Target sequence: RLVNELNHLKEIERQNEKEKAEREVIVRQLQQKRNDVLNKQLSTKALLDASWRHSVHLENELQDSRKKLDQIRSQFPEIADQLRATIRCTKKMEGHAHRLEIENAMIRKTIKKQDEQIERLEKILQRRSLMLPVFRK

Starting binder sequence: MREELREAVEEFWEESERRFEELPRKVERLRERLREIRRRSRRGELSPAELRRELKELLKSTDETIRQFRRFKRENQEFISSIIARLLS

Here is the predicted structure of the unmutated complex.
Amino acid sequence: RLVNELNHLKEIERQNEKEKAEREVIVRQLQQKRNDVLNKQLSTKALLDASWRHSVHLENELQDSRKKLDQIRSQFPEIADQLRATIRCTKKMEGHAHRLEIENAMIRKTIKKQDEQIERLEKILQRRSLMLPVFRK
Amino acid sequence: MREELREAVEEFWEESERRFEELPRKVERLRERLREIRRRSRRGELSPAELRRELKELLKSTDETIRQFRRFKRENQEFISSIIARLLS
């Protein structure tokens, strides 16, 4: 009677240890996924911060030029107008470059997907070659 | 002196305008190439290796175009700064 109760308690303890080990594996996996998400968020934030700093720097340089052009405007109105037009073109050039950079990032992601797909196809062909009998001649 | 500066600014602006007309046309051609590559890929007309090759060639062209935009931007900023410095000195 006592032997049967002891065996029952041992089985409960073994099951509890198994469940604890399984939960620890799940927790570790979730921690890894959380860290992966955090790293991706940090990378995205770093890219956005760099783009924003570049935009702020460009706006500050253009703002300084605009203030100086206001000082010149009374004496050199035609020159000031043309330089303002050139400043507008400069902003448009950066806009075009930024949009192309975004598209290039997407293209690079697509190329990476193709690299991964090519690797998978090569593995499939390698496995089929190993399983096929040697062709005569 | 002031007439010479006015003429230099006008000439630079005309060249800048020409560059701005030329480069947007280049961008549109690059976007059309991308749309065509995507269309062929959706229709199953491109293997993964062919799609990779087409996209890498497009990347070379778009990277060159981006470098051209950035070069022209730098030249504009340097020119504007130089003219402003002359007028304020």

The target was a CCDC144C-like coiled-coil domain-containing protein from Piliocolobus tephrosceles, and the binder was an 89-residue minibinder with two helices. The site was long and almost entirely helical, running from the target's Glu61 to Ile118. Its nonpolar side chains, including Ile79, Met93, Leu100 and Ile107, were interspersed with polar and charged ones. All the structures and binding effects described here were computed, not measured.

In our computational screen, the first variant, with lysine in place of Leu5 and tyrosine in place of Phe69, was predicted to weaken binding greatly. The binder's Leu5 had only grazed the target's Ile79, while Phe69 had rested against the target's Met93, His96 and Ala97. The variant could not be placed reliably on the target, so there were no new contacts to explain the loss.

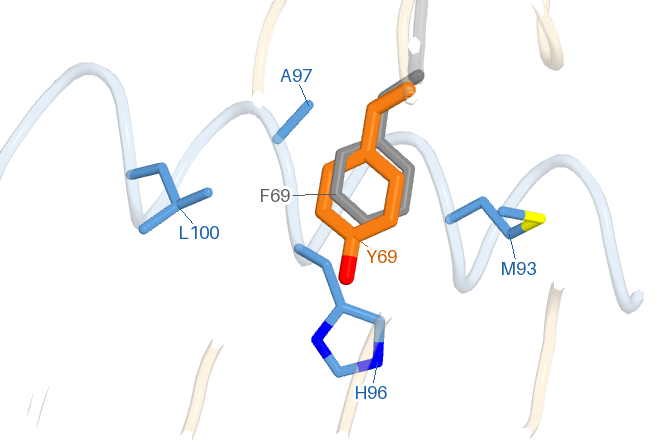
Tyrosine in place of Phe69 near the target's Met93, His96, Ala97 and Leu100, with the old side chain gray, the new one orange and target residues blue. Here and below, any dashes link polar atoms that lie close in one sampled model; the text counts only contacts that most of the models share.

With tyrosine in place of Leu58 and leucine in place of Phe69, the complex was expected to be more stable. On the second helix, Tyr58 packed against the target's Ile107, which leucine had scarcely reached, and Leu69 kept the phenylalanine's partners. The larger ring may have filled a gap, though either edit could have been responsible. Both were carried forward.

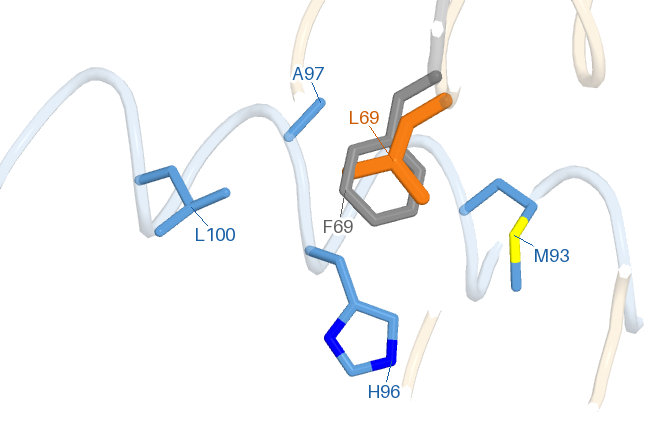
Leucine in place of Phe69, with the target's Met93, His96, Ala97 and Leu100.

The predicted effect of tyrosine in place of Arg31 and glutamine in place of Ile80 was about neutral. Tyr31 removed a positive charge near the target's Arg99 and lay against Arg99 and Leu100. Gln80 stayed against the target's Thr86 and Ile87 and added hydrogen bonds to Thr86. Burying an amide costs it its water, which may have offset the gains. Neither edit was kept.

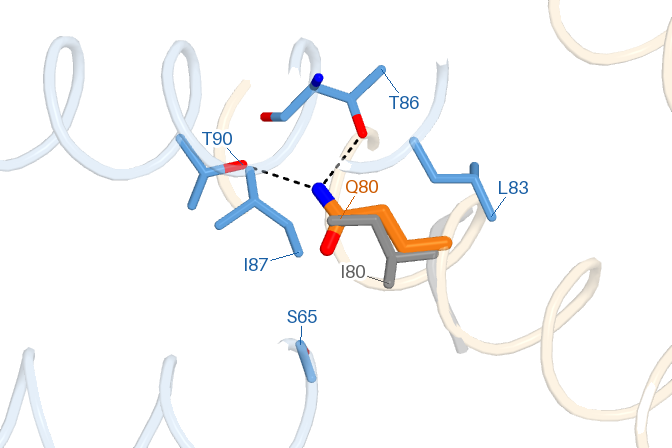
Glutamine in place of Ile80, with the target's Leu83, Thr86, Ile87 and Thr90.

On the predictions, I'd call glutamate in place of Arg2 and leucine in place of Gln77 a winning pair for binding. Arg2 had no persistent contact in the best design so far, whereas Glu2 settled against the target's Phe76. Leu77 met the target's Thr90 as glutamine had, perhaps more comfortably for being nonpolar. Both edits were adopted, their contributions unseparated.

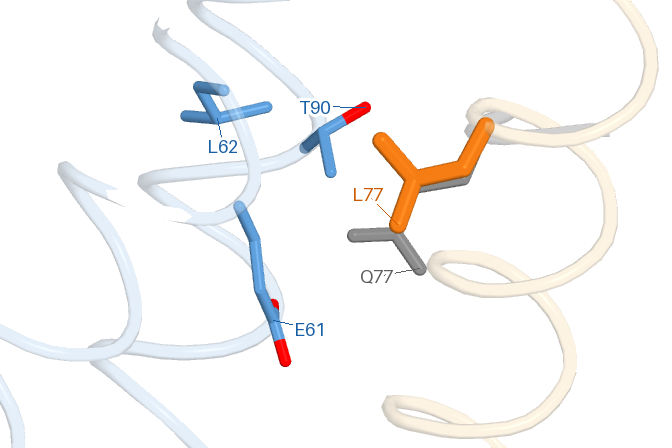
Leucine in place of Gln77, with the target's Glu61, Leu62 and Thr90.

Lysine in place of Arg31, serine in place of Arg52 and alanine in place of Ile66 seemed to diminish predicted affinity. Lys31 made no lasting contact, and Ser52 reduced a salt bridge with the target's Asp115 to a hydrogen bond. Ile66 had covered the target's Ala97, Leu100 and Glu101, but alanine only brushed Leu100. Lost packing and lost charge pairing were both plausible causes, and the variant was dropped.

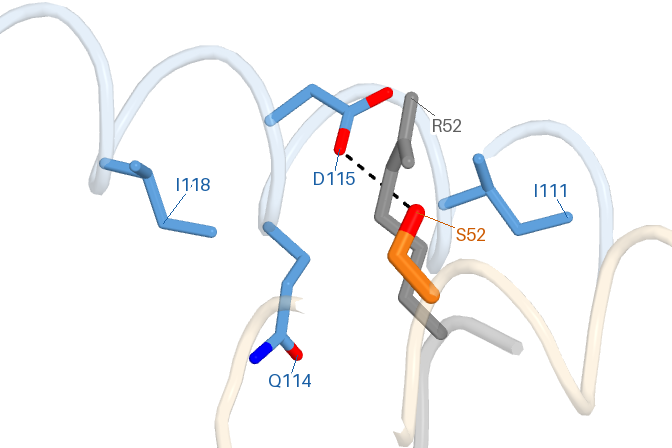
Serine in place of Arg52, with the target's Ile111, Gln114, Asp115 and Ile118.

Lysine in place of both Arg6 and Arg31, with alanine in place of Phe72, was computed to leave binding essentially unchanged. Lys6 preserved the salt bridge to the target's Glu78 and the packing on Ile79, while Lys31 stayed clear of the target. Ala72 gave up the ring's contact with the target's Met93, suggesting that this contact was dispensable. The best design so far stood.

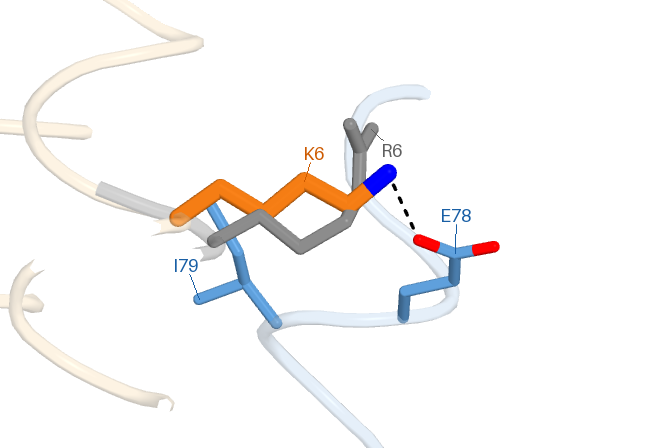
Lysine in place of Arg6, with the target's Glu78 and Ile79.

Given serine in place of Tyr58 and tyrosine in place of Ile80, the modelled complex was much less stable. Ser58 all but lost the target's Ile107. Tyr80 added the target's Leu83 to Thr86 and Ile87, but further along, the binder's Thr62 lost its hydrogen bond to the target's Asn104. The bulky ring may have shifted the helix, or the lost packing may have mattered more. Both edits were discarded.

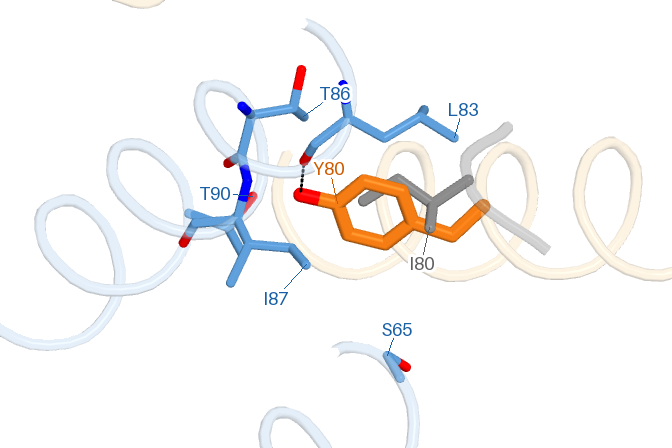
Tyrosine in place of Ile80, with the target's Leu83, Thr86 and Ile87.

The computed effect of glycine in place of Lys56 and tyrosine in place of Thr62 was negative. Gly56 abandoned the target's Ile111, and glycine also tends to loosen helices. Tyr62 packed more widely and bonded to the backbone of the target's Leu100, but the hydrogen bonds from binder positions 62 and 63 to the target's Asn104 both disappeared. The extra bulk apparently did not compensate, and neither edit was retained.

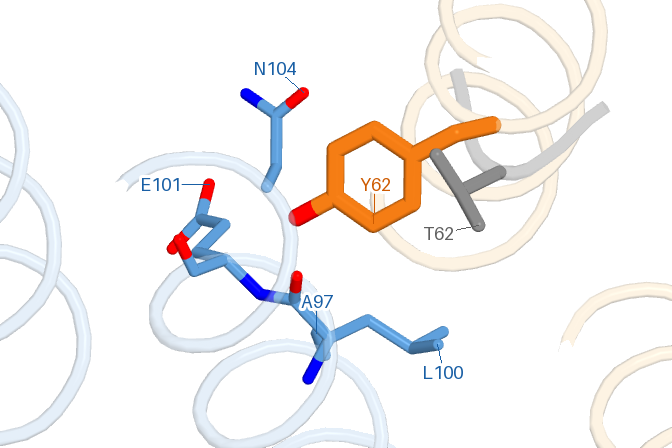
Tyrosine in place of Thr62, with the target's Leu100, Glu101 and Asn104.

I'd call glutamine in place of Arg31 and tyrosine in place of Asn76 roughly neutral for predicted binding. Gln31 removed the like charge beside the target's Arg99. Tyr76 traded a hydrogen bond to the target's Thr90 for packing on Cys89 and Met93, while holding on to Thr86. It looked like an even exchange, and the best design so far remained.

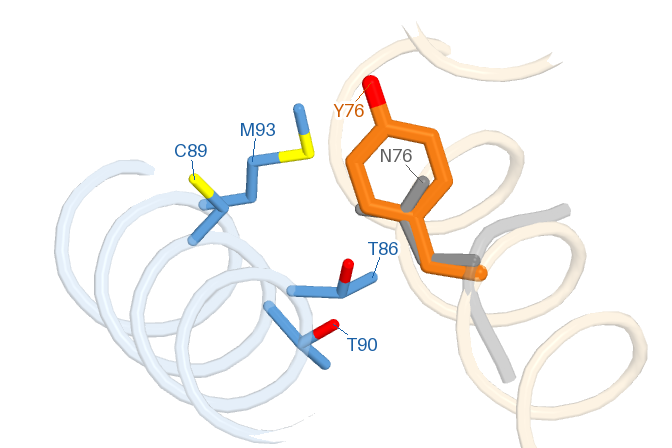
Tyrosine in place of Asn76, with the target's Thr86, Cys89, Thr90 and Met93.

Valine in place of Ile66 and tyrosine in place of Leu69 seemed to leave modelled affinity intact. Valine, still branched and nonpolar, kept all of isoleucine's partners. Tyr69 held the target's Met93 and His96 and swapped Ala97 for Leu100. Neither edit was kept, but tyrosine fitted here, hinting that the first variant's trouble lay with Lys5 or with that earlier background.

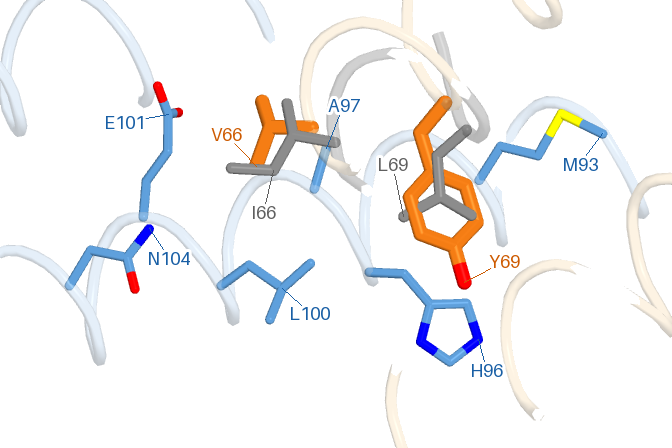
Tyrosine in place of Leu69 and valine in place of Ile66, with the target's Met93, His96, Ala97, Leu100 and Glu101.

In the screen, leucine in place of Glu10, arginine in place of Leu69 and phenylalanine in place of Leu88 were together predicted to weaken binding. Position 10 still only skimmed the target's Gln82, and Phe88 added the target's Gln71 to Lys68 and Ile72. Arg69 kept the target's Ala97 but lost Met93 and His96. I suspected the charge on that largely nonpolar patch, though it was not tested alone. The variant was set aside.

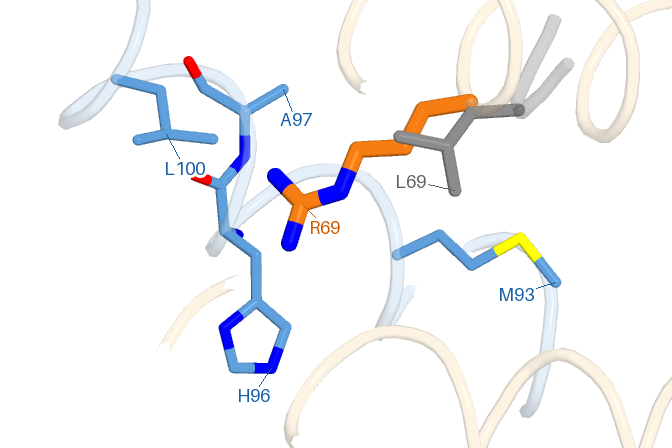
Arginine in place of Leu69, with the target's Met93, His96, Ala97 and Leu100.

With alanine in place of Pro24, phenylalanine in place of Tyr58 and tyrosine in place of Leu87, the complex was expected to be far less stable. Ala24 drew back from the target's Met93, but Phe58 still met the target's Ile107, and Tyr87 still met its Ile72, Phe76 and Ile79. Those contacts did not explain so large a loss. Removing the proline might have reshaped the first helix, or Tyr87 might have been crowded. None of the edits was kept.

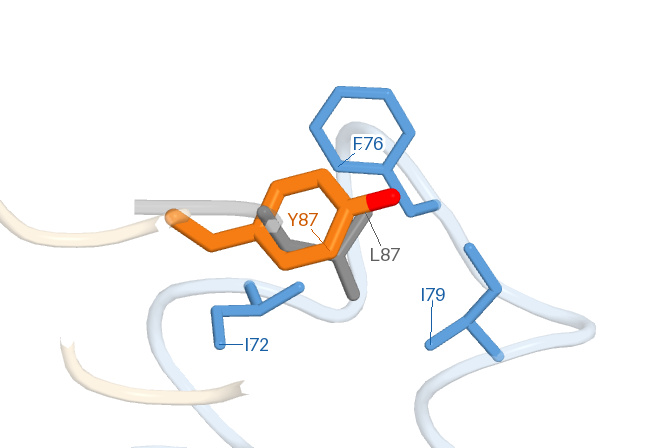
Tyrosine in place of Leu87, with the target's Ile72, Phe76 and Ile79.

The modelled effect of lysine in place of Glu10 and alanine in place of Trp13 was close to neutral. Position 10 remained at the fringe, by the target's Gln82. Ala13 lost the tryptophan's contact with the target's Ala85, while the binder's Val9 and Phe12 picked up the target's Ile79 and Thr86, respectively. Those neighbors may have covered for the missing ring. The best design so far was unchanged.

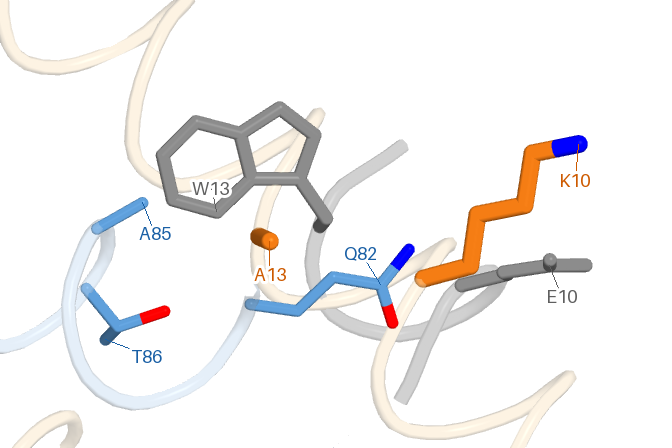
Alanine in place of Trp13 and lysine in place of Glu10, with the target's Gln82, Ala85 and Thr86.

Going by the computation, I'd call arginine in place of Lys56, alanine in place of Lys73 and glutamate in place of Leu88 a winner for binding. Arg56 stayed on the target's Ile111 and added a salt bridge to Asp115. Ala73 gave up a salt bridge to the target's Glu94, and Glu88 lost the target's Ile72 and only grazed Lys68. Meanwhile the binder's Arg70 reached the target's Ser51 and His54, and Leu77 moved from the target's Thr90 to Glu61. The smaller residue at 73 may have let that part of the target approach. All three edits were carried forward.

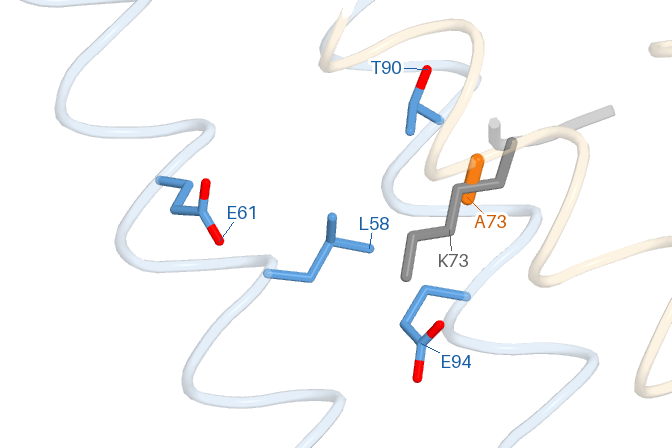
Alanine in place of Lys73, with the target's Leu58, Glu61, Thr90 and Glu94.

Isoleucine in place of both Glu2 and Phe20, with lysine in place of Arg52, seemed to leave predicted affinity about where it was. Ile2 still touched the target's Phe76, suggesting that no acid was needed there. Ile20 kept the target's Cys89 but lost Met93. Lys52 shifted from the target's Ile118 to Ile111 and preserved the salt bridge to Asp115, so either base appeared to serve. The edits were not adopted.

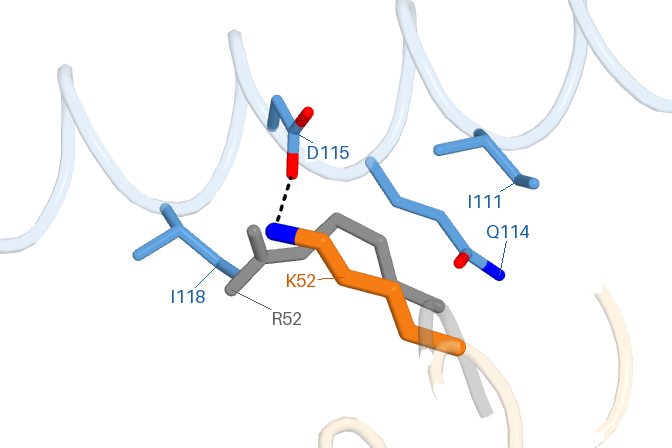
Lysine in place of Arg52, with the target's Ile111, Gln114, Asp115 and Ile118.

Leucine in place of Phe20, phenylalanine in place of Leu34 and tyrosine in place of Leu69 were predicted to leave binding much the same. Leu20 kept the target's Cys89 and Met93 and added Lys92, Phe34 stayed on the target's Ile107, and Tyr69 extended to its Leu100. A few neighboring contacts were lost, so the swaps seemed mainly to redistribute packing. These edits were not kept.

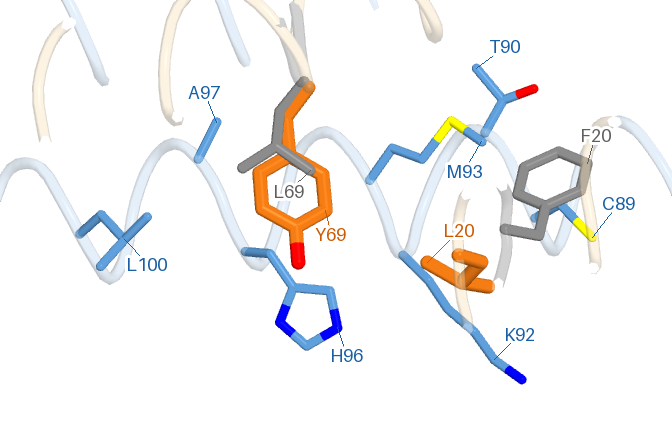
Tyrosine in place of Leu69 and leucine in place of Phe20, with the target's Cys89, Lys92, Met93, His96, Ala97 and Leu100.

The best design overall was the fourteenth variant, carrying Glu2, Arg56, Tyr58, Leu69, Ala73, Leu77 and Glu88. It was predicted to bind far better than the starting design, with a confidently modelled interface.

Final binder sequence: MEEELREAVEEFWEESERRFEELPRKVERLRERLREIRRRSRRGELSPAELRRELREYLKSTDETIRQLRRFARENLEFISSIIARLES

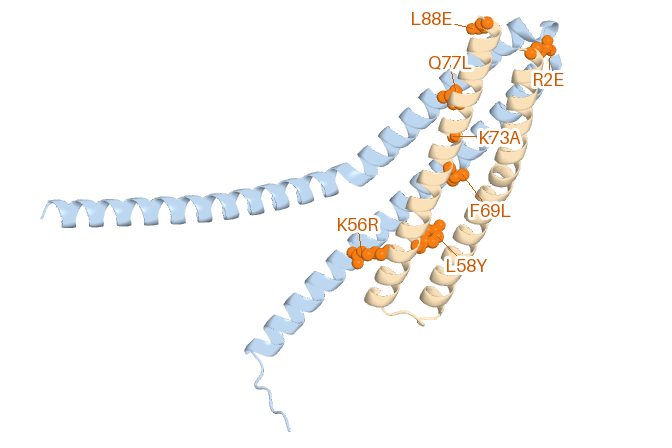
The final complex, with the target pale blue, the binder pale orange and the side chains that differ from the start as orange spheres.

The predictions favored a long, mostly nonpolar face, carried chiefly by the binder's second helix. Leu55, Tyr58 and Leu59 covered the target's Ile107, a branched residue at 66 met its Leu100, and leucine or tyrosine at 69 met its Met93 and His96. Leu77, Ile80, Ile84 and Leu87 continued that face across the target's Leu62, Ile87, Leu69 and Ile72, respectively. The favored polar contacts were bases at binder positions 6, 52 and 56 for the target's Glu78 and Asp115, Arg70 for its Glu94 and Glu101, and Thr62 and Asp63 for its Asn104. Binder positions 13, 20, 31 and 72 looked forgiving.

Because edits always came in groups, the cautions are tentative. The predictions disfavored variants with very small side chains at 52, 56, 58 or 66, arginine at 69, or tyrosine at 62, 80 or 87, as well as those with lysine at 5 or alanine at 24. They favored preserving the fitted nonpolar face and its polar partners over simply adding bulk.